Mutational analysis of a nanobody designed against a Streptomyces RidA family protein

The target was a RidA family protein from Streptomyces, with the sequence: MPLDAHGKLVGEGDAVRQARQVVANLEEQLRAVGSGLAHVVATDVYVVSTDPAALSAVWDVVESSGLSTGPHSSTLLGVACLGYTGQLVEITATAVVPEPS

The starting nanobody, numbered sequentially along its chain, was: QVQLVESGGGLVQPGGSLRLSCAASGFILSKYSNYWVRQAPGKGPEWLSHMGSRTGSTKYTDSVKGRFTISRDNAKNTLYLQMNSLKPDDTAVYYCVAYNFFSRSPLYWGQGTQVTVSS

Predicted structure:
């Protein structure tokens, strides 16, 4: 979800800005369970668009993030809408939670 | 014929520097995500650095951040890894890897180049 800490949509009308917020939120959520972006083994990237150029621009955000230090399985899709008003981007992730030492 | 060839490895003292090269042929390197990976004896592969396929954005694993720099010369179709402040723990075979997410390419690997850091 491209929401800030107060539940407000970040980057209305701006899929790239929303993508940056979603990655930041994902990192925070992973840290809360003892994981991190480097432990992600699969992602699904959803963009509200029919234009492949818009999808590529969102993917550039993923490639510039900690999700991309090494390769992992990813899906990048254009969709008709997402479930939150004004939401243009969603990223879901599957991660390994490392055992505590 | 898709090929990646690493060079520039060798023996270096702790604190020294090396620059690795990875020459690509049979494809345009900048259309791929490019990685440096190392494998030390008896250990699994460690993904060190990434250069993104479209923007050339760079990422590094924590163990090399600030010491290693990935770069690419598109005119020469060549990827580089500048390695500074080398430590004995950096001793490994270093590989370059290319992957195109949009075409779902296989992972293309070079043969590797040995880097040895010792007194």

All structures and binding outcomes here are computed predictions, with no experimental measurements behind them.

The first mutant combined R54N and K59R in CDR2 and was less likely to bind, by the model, than the starting design, which served as the reference. Binder R54 had lain against S56 and D60 of a target helix, forming a salt bridge with D60, while K59 had touched target S64 and S65. The mutant could not be placed reliably. Losing the charge at 54 may have mattered, but the two mutations were not separated.

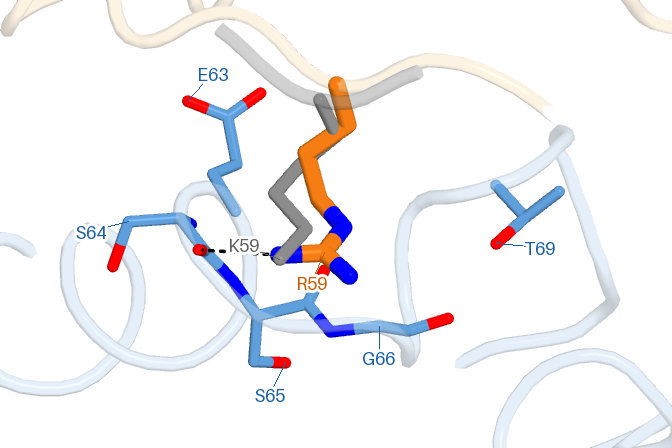
K59R near target E63, S64, S65, G66 and T69, with the old side chain gray, the new one orange and target residues blue. Here and below, any dashes link polar atoms that lie close in one sampled model; some don't hold up in repeat predictions, and the text doesn't count them.

F101W, in CDR3, also lowered the predicted likelihood of binding. The phenylalanine had rested on target W59 and on the strand residues S74 and L76. No dependable binding mode emerged with tryptophan, whose larger ring may not have fitted between helix and strand.

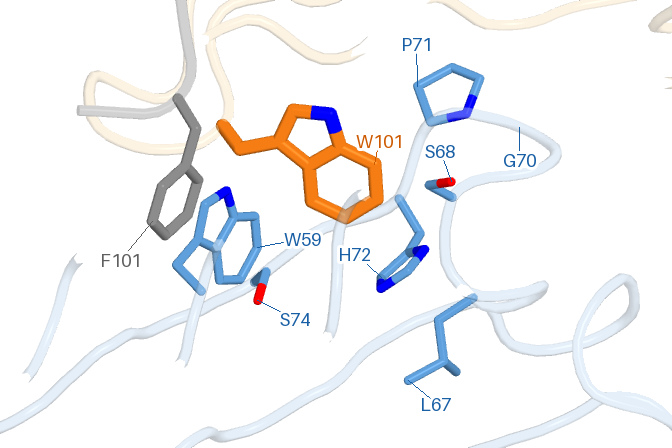
F101W among target W59, G70, P71, H72 and S74.

S53G made binding much less likely, by the model. This CDR2 serine had hydrogen-bonded to target E63 through both its backbone and its side chain. Glycine has no hydroxyl and makes a loop more flexible, and either change could explain why the mutant's position on the target was uncertain.

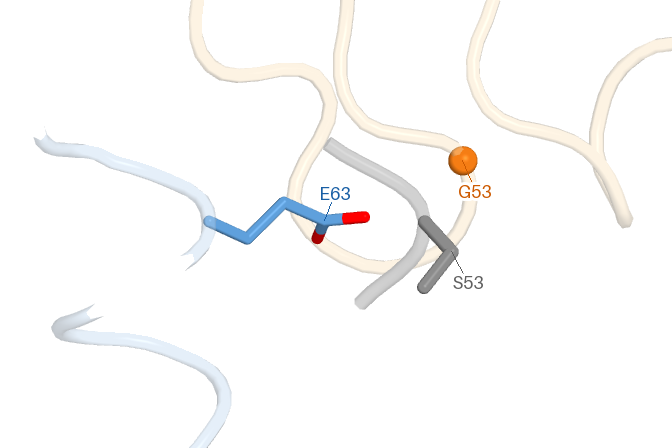
S53G beside target E63.

With S33L, in CDR1, the model rated binding more likely, and this mutant became the reference. The serine's hydrogen bond to target E63 gave way to leucine packing against the same residue. Binder Y35 and H50 gained hydrogen bonds to the backbone of target S68 and E63, respectively, and framework W47 reached target T69. Meanwhile, H50 stopped packing on E63 and T69, and binder K59 left target S64. Leucine may have filled space beside the glutamate's carbon chain and settled its neighbors.

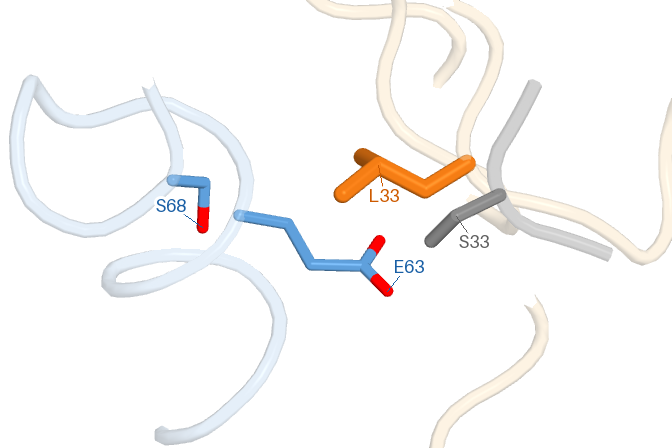
S33L with target E63 and S68.

The CDR2 mutant H50S was far less likely to bind, according to the model. The histidine had bonded to the backbone of target E63 and leaned on S68, linking the helix to the following loop. Serine was probably too short to span that gap, and no reliable complex was predicted.

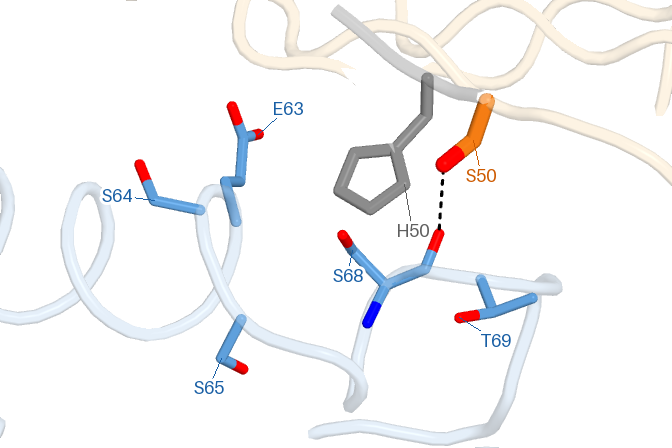
H50S near target E63, S64, S65, S68 and T69.

Y35W, in CDR1, raised the predicted likelihood of binding and was carried into the reference. Tyrosine had hydrogen-bonded to the backbone of target S68 and covered T69, G70 and P71. Tryptophan bonded to the backbone of both S68 and T69 while still covering G70 and P71, and binder H50 gained a bond to the backbone of target S65. A broad ring bearing a hydrogen-bond donor appeared to suit this loop, where glycine leaves the main chain exposed.

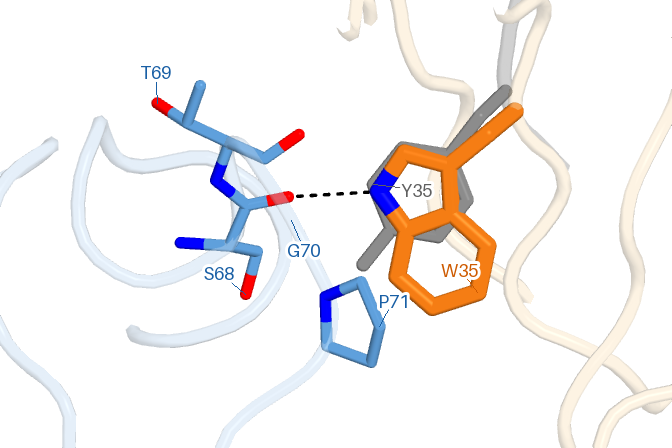
Y35W against target S68, T69, G70 and P71.

Combining W35F with R54P left binding much less likely in the model. Phenylalanine could not supply the tryptophan's hydrogen bonds to the target loop, and proline could not form the salt bridge to target D60 and may have distorted CDR2. The mutant had no well-defined placement, and neither mutation could be singled out.

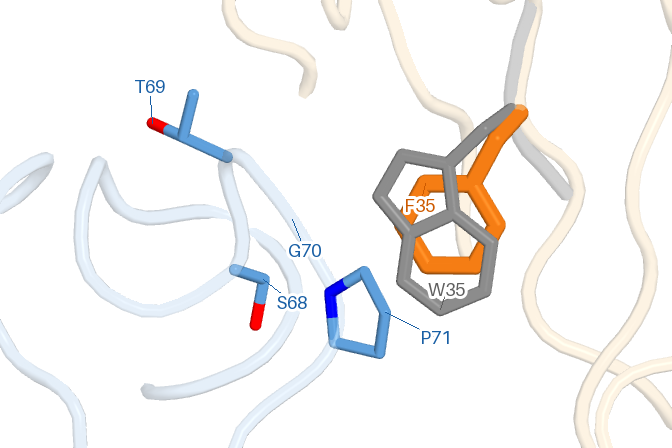
W35F, laid onto the earlier design's pose, with target S68, T69, G70 and P71.

T55S, in CDR2, left the predicted likelihood of binding about the same and was not retained. Threonine had touched target D60, whereas serine, a methyl group smaller, made no consistent contact. That contact therefore seemed to contribute little.

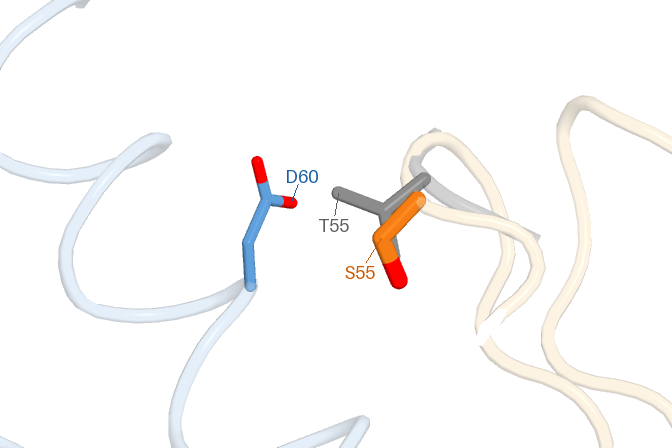
T55S near target D60.

The CDR2 double mutant G52A and K59R was more likely to bind, by the model, and became the reference. Glycine had only grazed target E63, but the alanine methyl packed against it. Arginine kept the lysine's contacts with target S65 and G66 and added S64, although binder H50 lost its bond to the S65 backbone. Both larger side chains may have improved the fit. Neither was tested alone, but K59R had also been part of the unfavorable first mutant, so that result need not have reflected on the arginine.

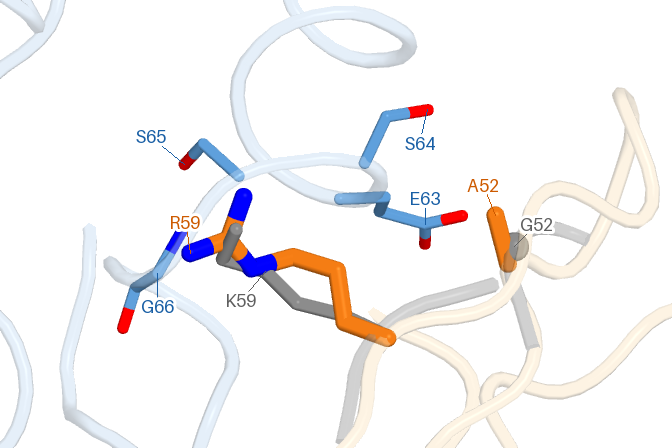
G52A and K59R with target E63, S64, S65 and G66.

For L107P, in CDR3, the model judged binding less likely. Proline touched target P71 as leucine had, binder Y99 and F101 also reached P71, and binder W35 packed on target T69. However, binder S57, F101 and F102 lost contact with target S64, L76 and S56, respectively. The rigid proline may have shifted the binder toward the target loop at the expense of the helix and strand.

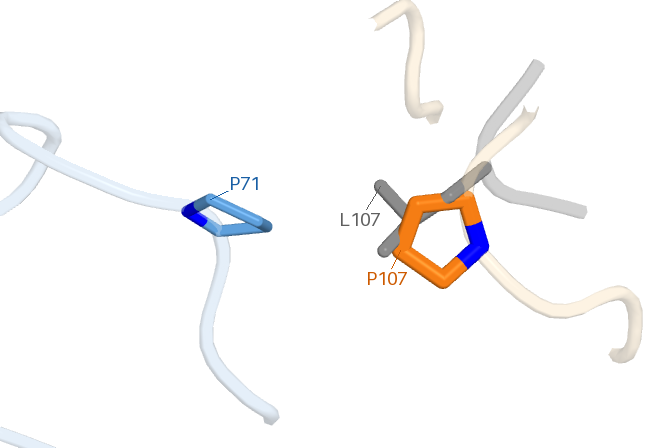
L107P beside target P71.

F101R reduced the modelled likelihood of binding. Arginine still reached target W59 and S74, but touched T75 in place of L76. A flexible, charged side chain was presumably a poor substitute for a phenyl ring between tryptophan and leucine.

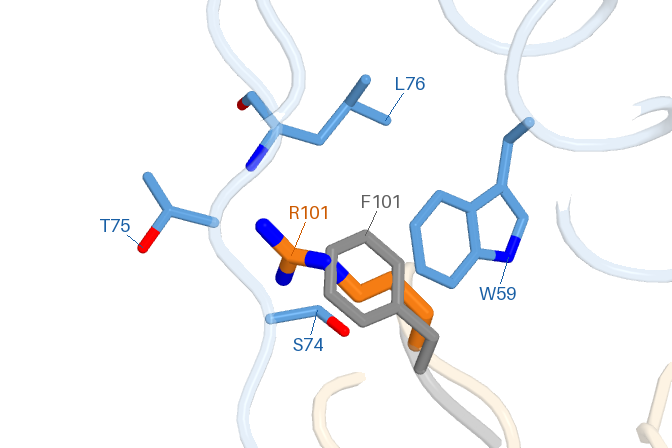
F101R with target W59, S74, T75 and L76.

At the same position, F101Q was far less likely to bind, by the model. Glutamine kept target W59 and S74 but lost L76, and binder F102 came away from target S56. A new contact between binder L33 and target S68 did not compensate. Together with the tryptophan and arginine mutants, this suggested that the site needed both the size and the nonpolar character of phenylalanine.

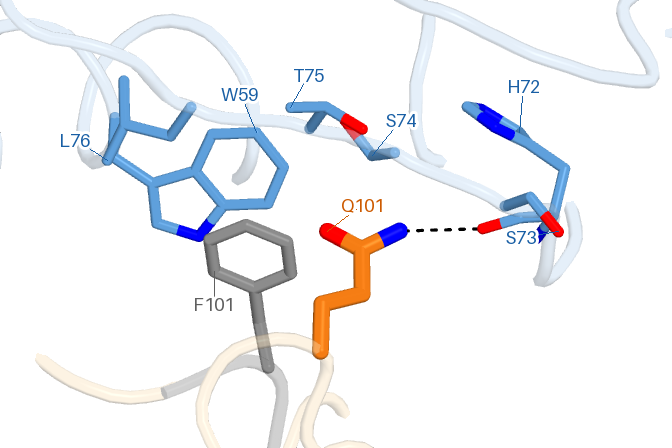
F101Q among target W59, H72, S73, S74, T75 and L76.

Pairing S53R with R54I made binding less likely, by the model. Binder R53 replaced the serine's side-chain hydrogen bond with salt bridges to target D60 and E63, packed on E63 and kept the backbone bond to it. I54 touched D60 without the former salt bridge, while binder L33 lost E63 and T55 lost D60. Moving the charge along CDR2 may have crowded the helix face, though the separate effects were unknown.

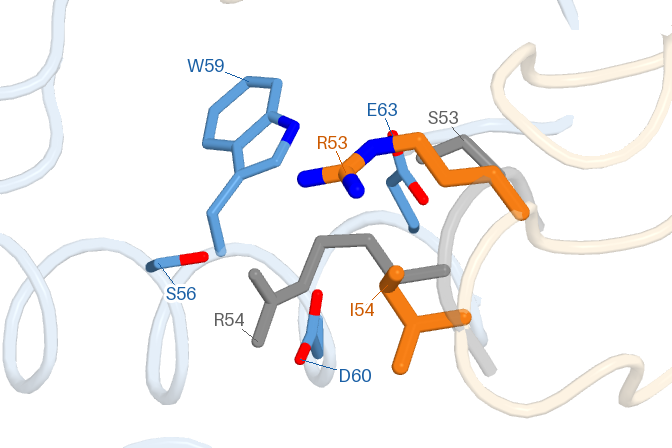
S53R and R54I with target S56, W59, D60 and E63.

The predicted likelihood of binding fell sharply with R54G and F102V. Glycine gave up the salt bridge and only brushed target D60 and E63. In CDR3, F102 had covered target S56, W59 and L76, whereas valine made no lasting contact. Binder S57 switched from packing on target S64 to hydrogen bonding with it. Losing a charge pair and a hydrophobic anchor together plausibly explained the drop.

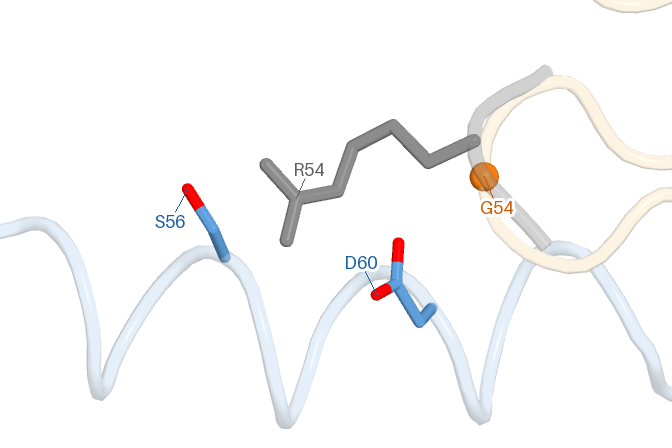
R54G near target S56 and D60.

The reversion W35Y was less likely to bind in the model. Tyrosine still covered target G70 and P71, and bonded to the backbone of S68 and G70 rather than S68 and T69. Since hydrogen bonding persisted, tryptophan's advantage, now seen in two backgrounds, may have come from its broader ring or its bond geometry.

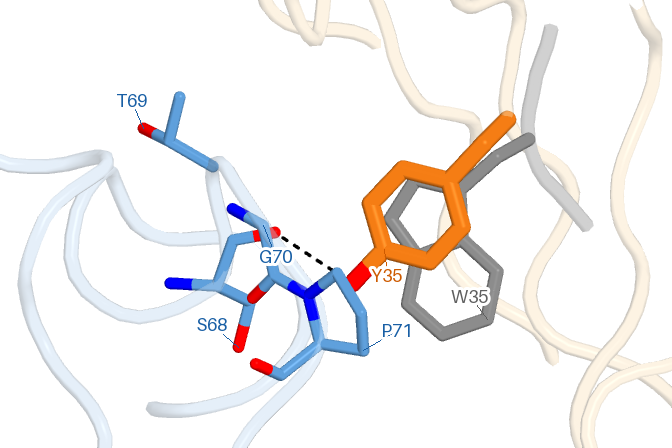
W35Y against target S68, T69, G70 and P71.

S57G with F102L lowered the predicted chance of binding. Binder G57 scarcely reached target S64, where serine had packed, and L102 lost target S56 and W59 and only skimmed L76. Binder H50 regained its bond to the backbone of target S65, and binder R59 formed a salt bridge with target E27, but these did not make up the difference. Loss of the aromatic ring was a plausible cause, although it was not isolated.

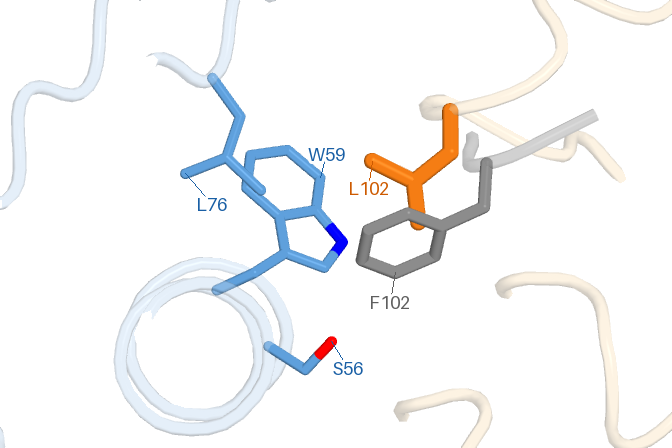
F102L with target S56, W59 and L76.

By the model, S57N was about as likely to bind as the reference, which was kept. Asparagine preserved the packing on target S64 and added a hydrogen bond to it. Such a bond may have done little more than replace one with water.

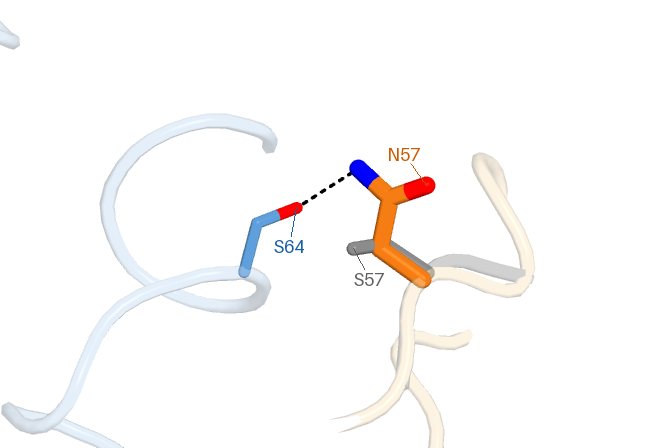
S57N beside target S64.

A52Q made binding far less likely, by the model. Where alanine had simply rested on target E63, glutamine hydrogen-bonded to D60 and E63 and packed on both, as well as on S64. Binder T55 and S57 lost their contacts with D60 and S64, respectively. Despite its added bonds, the longer side chain may have wedged CDR2 away from the helix.

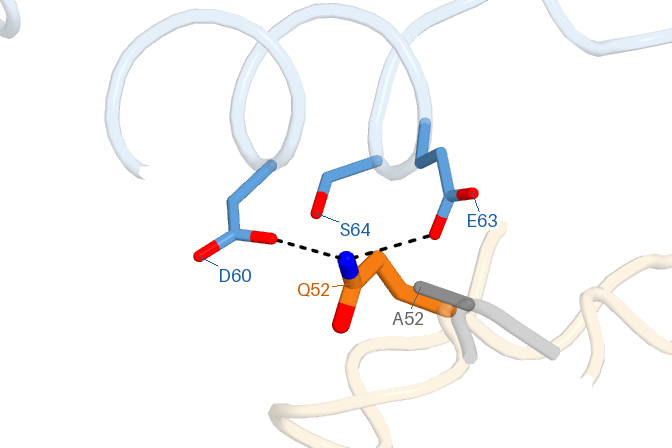
A52Q with target D60, E63 and S64.

The best design carried S33L, Y35W, G52A and K59R. By the model it was far more likely to bind than the starting nanobody, and its interface was predicted with moderate confidence. Its sequence was: QVQLVESGGGLVQPGGSLRLSCAASGFILSKYLNWWVRQAPGKGPEWLSHMASRTGSTRYTDSVKGRFTISRDNAKNTLYLQMNSLKPDDTAVYYCVAYNFFSRSPLYWGQGTQVTVSS

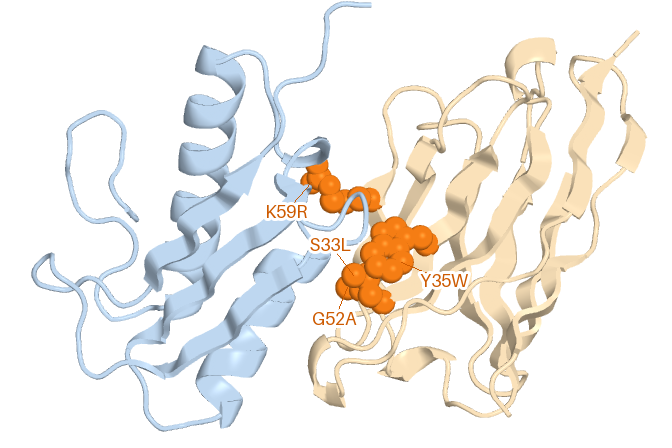
The final complex, with the target pale blue, the binder pale orange and side chains that differ from the start shown as orange spheres.

Overall, the predictions favored a binder that engaged three parts of the target. On the acidic helix face, they favored leucine at binder position 33, a small residue such as alanine at 52 and serine at 53, all around target E63. Arginine at 54, paired with target D60, also appeared useful, although it was only ever replaced alongside another mutation. Along the target loop from S65 to P71, they favored tryptophan at binder position 35 and histidine at 50 for backbone hydrogen bonds, supported by packing from binder W47, R59 and L107. On the hydrophobic patch of target W59 and L76, they favored phenylalanine at binder position 101 and, less directly, at 102, with binder R104 bonding to the backbone of target S74 nearby.

Binder positions 55 and 57 tolerated the small polar substitutions tried singly. The predictions disfavored a long side chain at 52, trimming H50 or S53, a bulkier or polar residue at 101, and proline at 107. Added hydrogen bonds or salt bridges did not improve predicted binding in the mutants that also gave up packing on the helix or the hydrophobic patch.